# Designing a minibinder against HspQ

The target is HspQ, a bacterial heat shock protein.

Target sequence: MSTTKALFAVGQLVHHKMFDYRGVVIDVDSEFHGTEDWYSNMASSKPPKDNPWYHVLVDDSELRTYVAQRNLEPDDSGEPIRHPDVRMHFSGQTDDGYTIRRKDN

The site spans a short helix and neighbouring strands and loops, mixing aromatic and aliphatic side chains with polar and acidic ones.

Starting minibinder, 84 residues: QTADELLEAVRRKMRELGFPDDVIEKSLEALRPKVEQLLKNSKHITVFALPKPGGVLNGFKDEKGQVILVRLEFDKNNNPTIIN

Backbone model:
Amino acid sequence: MSTTKALFAVGQLVHHKMFDYRGVVIDVDSEFHGTEDWYSNMASSKPPKDNPWYHVLVDDSELRTYVAQRNLEPDDSGEPIRHPDVRMHFSGQTDDGYTIRRKDN
Amino acid sequence: QTADELLEAVRRKMRELGFPDDVIEKSLEALRPKVEQLLKNSKHITVFALPKPGGVLNGFKDEKGQVILVRLEFDKNNNPTIIN
Repeated sequence: MSTTKALFAVGQLVHHKMFDYRGVVIDVDSEFHGTEDWYSNMASSKPPKDNPWYHVLVDDSELRTYVAQRNLEPDDSGEPIRHPDVRMHFSGQTDDGYTIRRKDN
Repeated sequence: QTADELLEAVRRKMRELGFPDDVIEKSLEALRPKVEQLLKNSKHITVFALPKPGGVLNGFKDEKGQVILVRLEFDKNNNPTIIN
């Protein structure tokens, strides 16, 4: 048995191919973890459930989205993500994306 | 919340973004079936809108925090097409 490898990491900038938005990945599921009702309300895309799905903070908004791997591509712009929750998850931005916030006690 | 109330929220967001009234009304007509579908599973939906070149990206967030996106693109006659 094999599992589909996740192509994007937490902190990585991504671009949604169909909806044309930028974002930053805050979490990754190896397969779909949403509800069946939510999935049925999705449009005709019906992405595979057995591939990775990503939690994304959407640039220039307060939205979090849940996105199948096939709908994402890397975002090479290097531009910051304007979202109120970025600082809760990340300590800063580098050329390679956002750095996960270390929990210092 | 009814479909008419949710579509009124879409109207307000699109008006805030500067879309002309005729474009907005055509968009509401195109969105009505999707809005009705969303309301079968949700009691209250909040609307978000982001402008895009030649279009608009609408976000619908239910009371559980779940988000559905609907992209509209406008042709040269300002007729919308839903991009899914």

The target's helix presents Asp37, Trp38 and Asn41, while its strands and loops supply Met18 to Tyr21 and Asp60 to Thr65. Every structure and binding effect here comes from computation, not measurement. Each mutant is made from, and compared with, the working design, meaning the best so far.

## K52H

Binder Lys52, in the first strand, hydrogen-bonds to the backbone of target Asp20. What happens with histidine in its place?

Prediction: The mutant ranks far lower, and no reliable complex can be modelled. Histidine, shorter and mostly uncharged, probably lacks the reach or charge that suits this acidic spot.

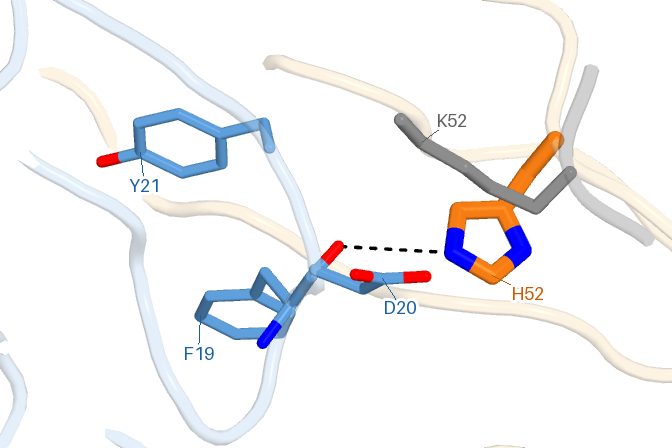
K52H near target Phe19, Asp20 and Tyr21, with the old side chain gray, the new one orange and target residues blue. In every panel, a dashed line is a polar contact in that particular model; the text counts only contacts that most of the models share.

## N41T

The binder's Asn41, in its second helix, only grazes Asp37 and Asn41 of the target. How does threonine compare?

Prediction: The replacement is predicted to improve binding and joins the working design. Thr41 rests against target Asp37 and hydrogen-bonds to target Asn41. Its methyl and hydroxyl groups seem well placed for this polar helix surface.

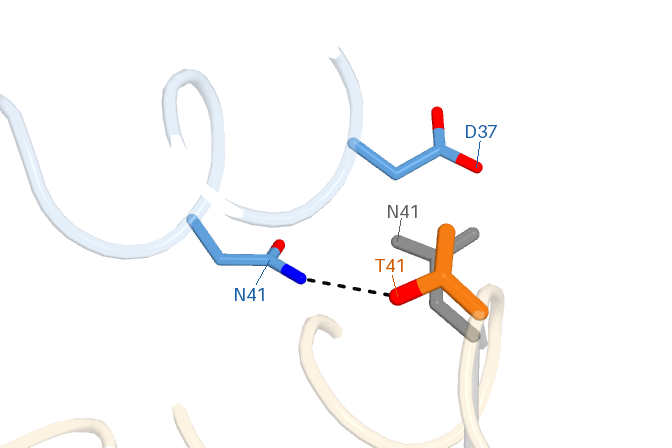
N41T beside target Asp37 and Asn41.

## R71F

In the binder's third strand, Arg71 lies against target Phe19 and hydrogen-bonds to the backbone of target Met18. What does phenylalanine do here?

Prediction: It is predicted to impair binding severely. The binder cannot be placed with confidence, so we can only infer that a rigid, uncharged ring substitutes poorly for a flexible cation.

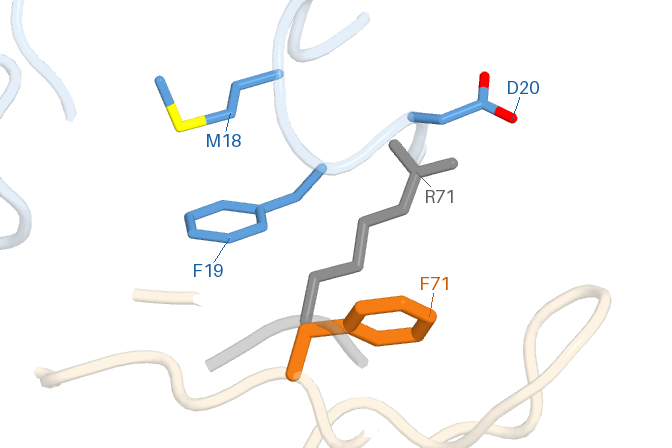
R71F with target Met18, Phe19 and Asp20.

## V67Y

Binder Val67, also in the third strand, hydrogen-bonds through its backbone to target Trp38. What if it becomes tyrosine?

Prediction: This mutant ranks far lower, with no dependable arrangement of the two chains. Tyrosine offers the same backbone groups, but its ring may be too bulky for the space.

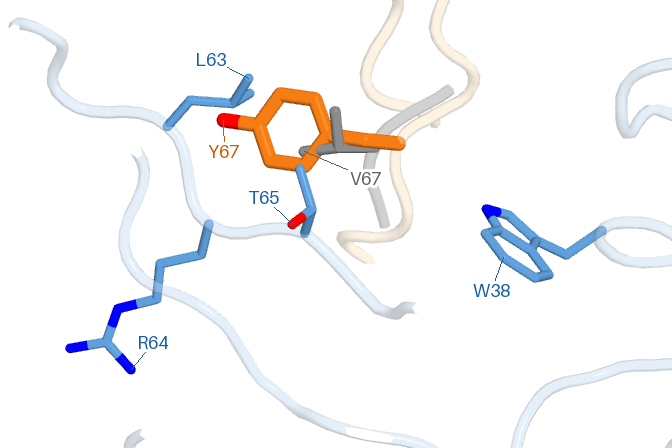
V67Y among target Trp38, Leu63, Arg64 and Thr65.

## R71K

Return to binder Arg71, which touches target Phe19 and bonds to the target's Met18 backbone. How does lysine fare?

Prediction: Lysine ranks higher and is carried forward. It keeps the Phe19 contact without the hydrogen bond, so that bond appears dispensable. Taken with phenylalanine's result, this suggests a preference for a slim, flexible chain with a positive tip, perhaps because target Asp20 is nearby.

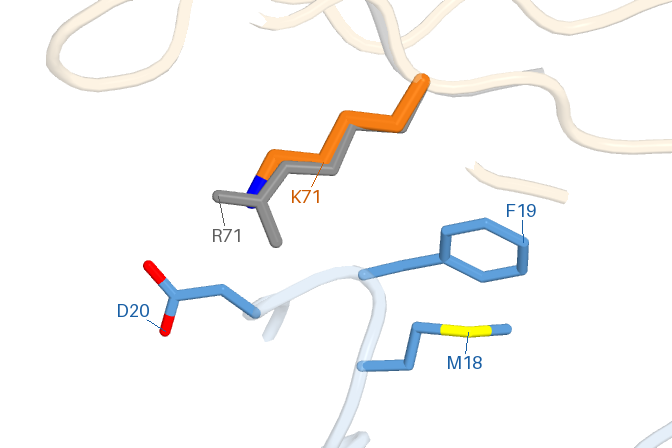
R71K with target Met18, Phe19 and Asp20.

## K34Y

From the second helix, binder Lys34 hydrogen-bonds to the backbone of target Asn41. What should we expect from tyrosine?

Prediction: The replacement is predicted to destabilize the complex greatly. Tyr34 still bonds to that backbone, but binder Gln37 loses a hydrogen bond to target Asn41, and binder Ile68 parts from target Met42. The ring may unsettle its surroundings even while preserving the original interaction.

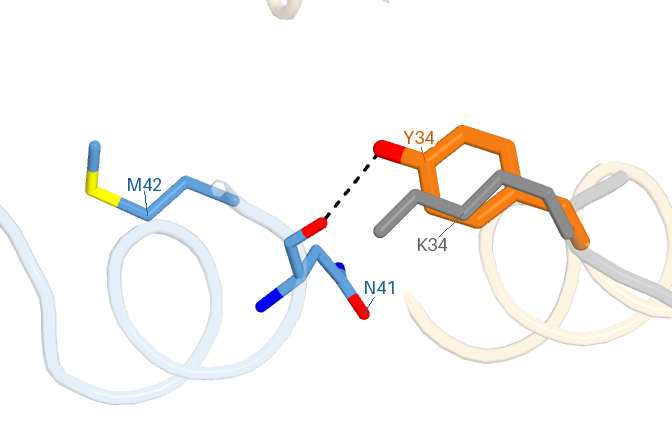
K34Y beside target Asn41 and Met42.

## L57V

Binder Leu57, in the second strand, sits against target Phe19. What follows from a change to valine?

Prediction: The mutant ranks far lower. Val57 still touches Phe19, but binder Leu50 loses contact with target Ser61. Possibly the sheet shifts to bring the shorter side chain up to the ring, at a cost to the neighbouring strand.

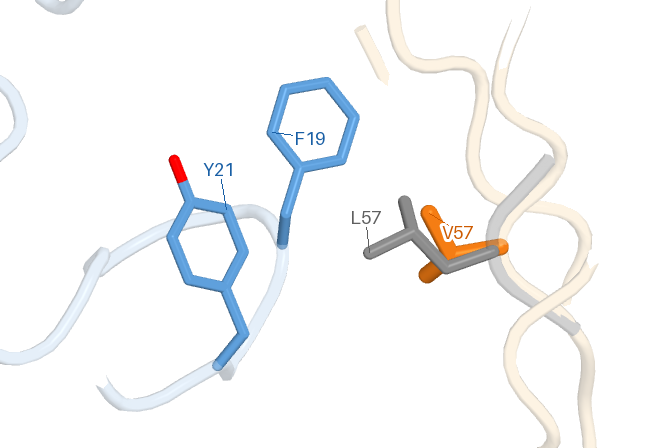
L57V with target Phe19 and Tyr21.

## I68M

Binder Ile68, in the third strand, nestles among target Trp38, Asn41 and Met42. How does methionine behave there?

Prediction: Methionine is predicted to impair binding. It retains contact with Trp38 and Asn41 but not Met42. Its flexible, unbranched chain may support the strand less well than isoleucine, which branches at the beta carbon.

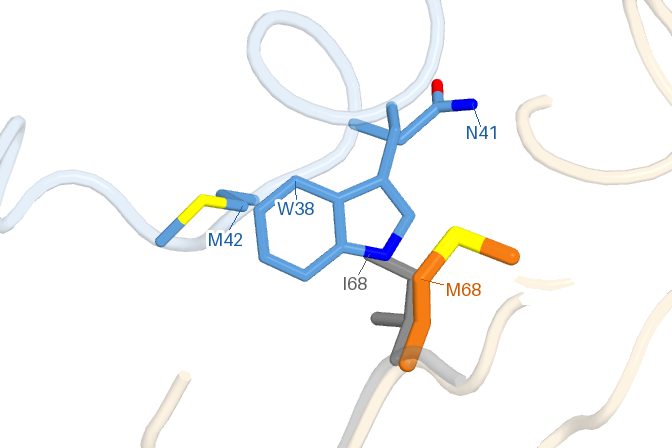
I68M among target Trp38, Asn41 and Met42.

## I68V

Stay with binder Ile68 and its target partners Trp38, Asn41 and Met42. What about valine?

Prediction: The ranking is essentially unchanged, and isoleucine stays. Val68 touches only target Asn41, so losing Met42 is unlikely to explain methionine's result alone. The beta branching shared by valine and isoleucine may matter more.

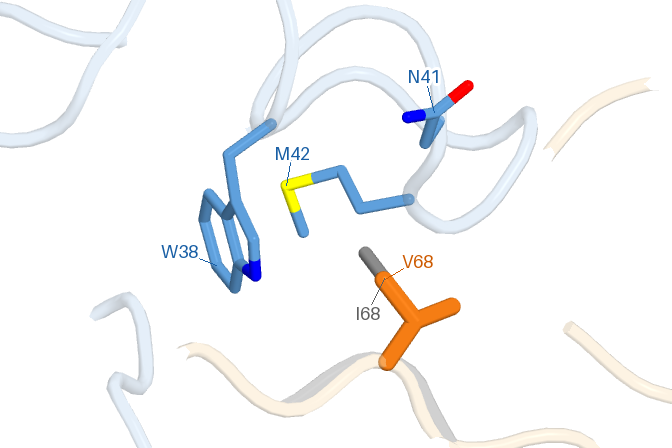
I68V among target Trp38, Asn41 and Met42.

## F48E

Binder Phe48, in the first strand, leans on Glu62 and Leu63 in a target loop. What is the effect of glutamate?

Prediction: Binding is predicted to improve, and Glu48 enters the working design. It contacts target Ser61 and Leu63 and hydrogen-bonds to the target's Glu62 backbone, while binder Leu57 gains contact with target Tyr21. These gains apparently outweigh repulsion from the nearby Glu62 side chain.

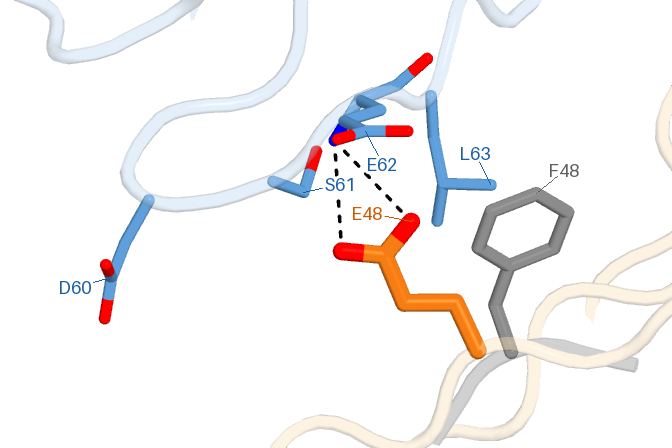
F48E against target Asp60, Ser61, Glu62 and Leu63.

## I68V with Glu48 present

In the updated working design, Ile68 still meets target Trp38, Asn41 and Met42. How does valine compare in this setting?

Prediction: Again the two rank about level, and isoleucine is retained. Val68 reaches only target Asn41, supporting the idea that isoleucine's extra carbon adds little.

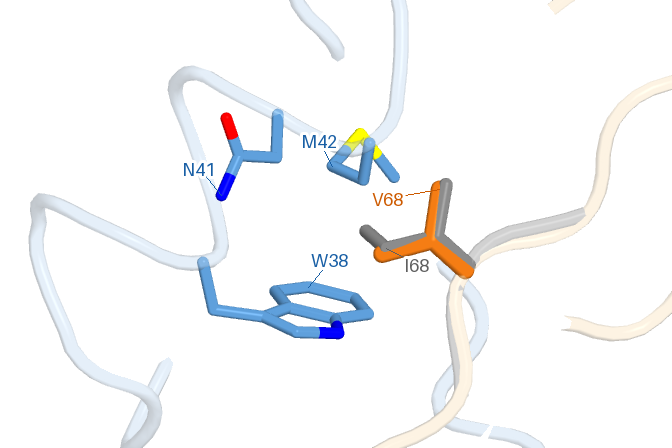
I68V with target Trp38, Asn41 and Met42.

## V67Q

Binder Val67 now touches target Leu63, besides its backbone bond to target Trp38. What does glutamine bring?

Prediction: The complex is predicted to be strongly destabilized. Gln67 keeps those interactions and bonds to the backbone of target Arg64. Binder Gln37 also bonds to the target's Ser40 backbone, while binder Glu48 loses target Ser61. Added hydrogen bonds need not repay the cost of stripping water from polar groups, and glutamine and tyrosine together suggest that this position prefers something small and nonpolar.

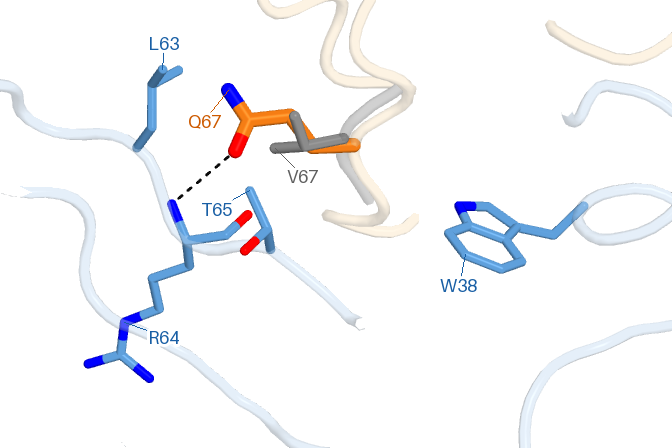
V67Q among target Trp38, Leu63, Arg64 and Thr65.

## N84W

The binder's C-terminal Asn84 makes only glancing contact with target Met18, Phe19, Met42, Ala43 and Ser44. What happens with tryptophan?

Prediction: It ranks lower. Trp84 lies against target Met42, Ala43 and Ser44 and forms a backbone-to-backbone hydrogen bond with Ser44, and binder Lys52 gains contact with target Tyr21. These added contacts do not explain the decline.

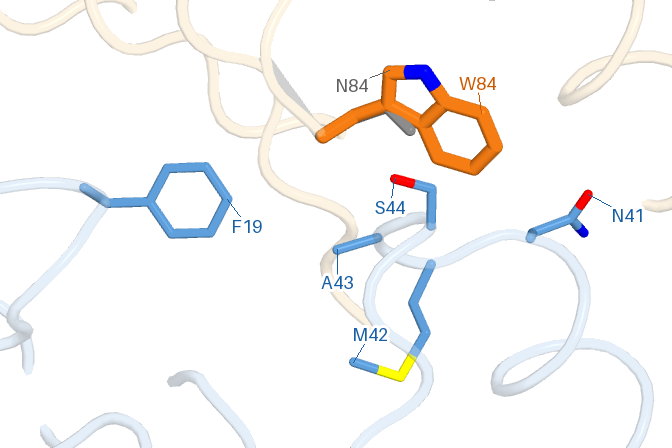
N84W near target Phe19, Asn41, Met42, Ala43 and Ser44.

## E48K

Binder Glu48 touches target Ser61 and Leu63 and bonds to the backbone of target Glu62, close to that residue's negative charge. What does reversing the binder's charge here do?

Prediction: Lysine is predicted to impair binding sharply. Only its Leu63 contact remains, and binder Val67 loses its own contact with Leu63, although binder Gln37 gains a bond to the target's Ser40 backbone. Lysine cannot accept a hydrogen bond as glutamate can, which may count for more than charge pairing.

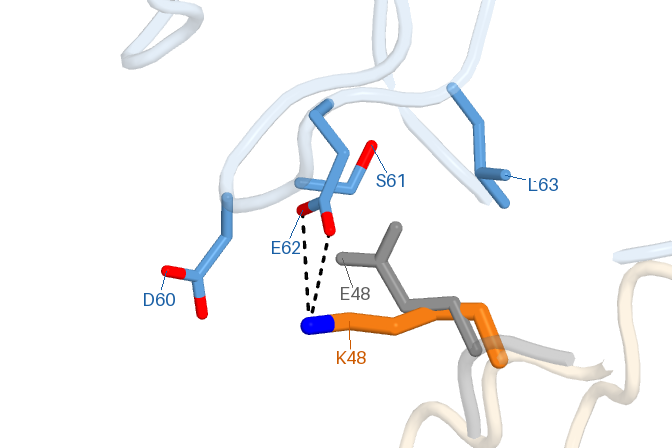
E48K against target Asp60, Ser61, Glu62 and Leu63.

## Q66I

Binder Gln66, in the third strand, rests on target Trp38. How does isoleucine fare against that ring?

Prediction: This mutant ranks far lower. Ile66 still touches Trp38, but binder Thr41 loses both its contact with target Asp37 and its hydrogen bond to target Asn41. The branched, nonpolar side chain may change how the target's helix sits against the binder.

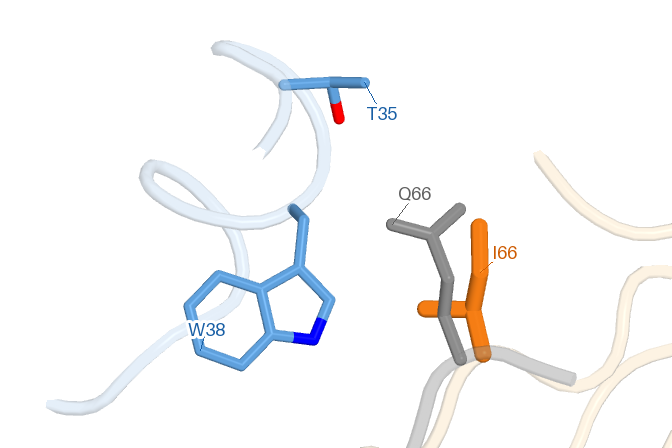
Q66I beside target Thr35 and Trp38.

## E48I

Consider binder Glu48 again, touching target Ser61 and Leu63 and bonded to the target's Glu62 backbone. What if it becomes uncharged isoleucine?

Prediction: Isoleucine is predicted to destabilize the complex markedly. It contacts target Glu62 and Leu63, and binder Gln37 gains a bond to the target's Ser40 backbone. Like phenylalanine and lysine, however, it lacks the Ser61 contact and the Glu62 backbone bond, the likely sources of glutamate's advantage.

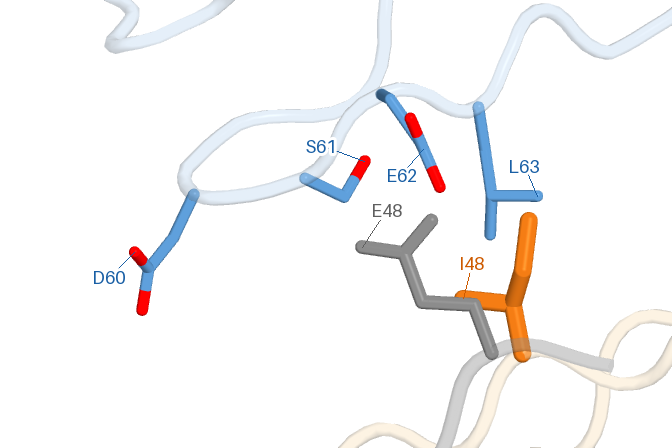
E48I against target Asp60, Ser61, Glu62 and Leu63.

## N41T + F48E + R71K

The best design overall carries these three replacements. It ranks far higher than the start, and its interface is predicted with confidence.

Final sequence: QTADELLEAVRRKMRELGFPDDVIEKSLEALRPKVEQLLKTSKHITVEALPKPGGVLNGFKDEKGQVILVKLEFDKNNNPTIIN

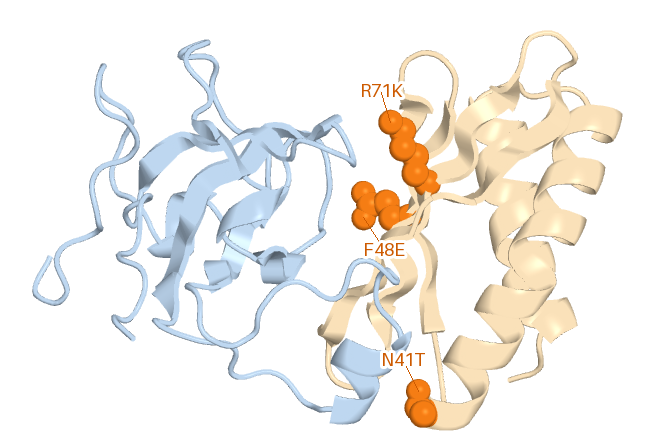
The whole final complex, with the target pale blue, the binder pale orange and the side chains of N41T + F48E + R71K as orange spheres.

So what does HspQ want from a binder? Along the target's helix, the predictions favor hydrogen bonds to Asn41 from binder Lys34, Gln37 and Thr41, with binder Leu38 packed alongside. Around target Trp38, they favor a binder strand with glutamine at 66, a small nonpolar valine at 67, and isoleucine or valine at 68.

At target Met18 to Tyr21, the modelled interface uses aliphatic packing from binder Leu57, Leu69 and Ile83, flanked by flexible lysines at 52 and 71. At the target's Ser61 to Leu63 loop, binder Leu50 supplies packing, and the favored residue at 48 is glutamate, which can accept a backbone hydrogen bond despite the like charge nearby.

The predictions disfavor the aromatic replacements tried at binder positions 34, 52, 67, 71 and 84, along with valine at 57, isoleucine at 66, glutamine at 67, methionine at 68, and lysine or isoleucine at 48. They favor side chains that fit while leaving their neighbours' interactions intact, and extra contacts alone do not ensure a higher rank.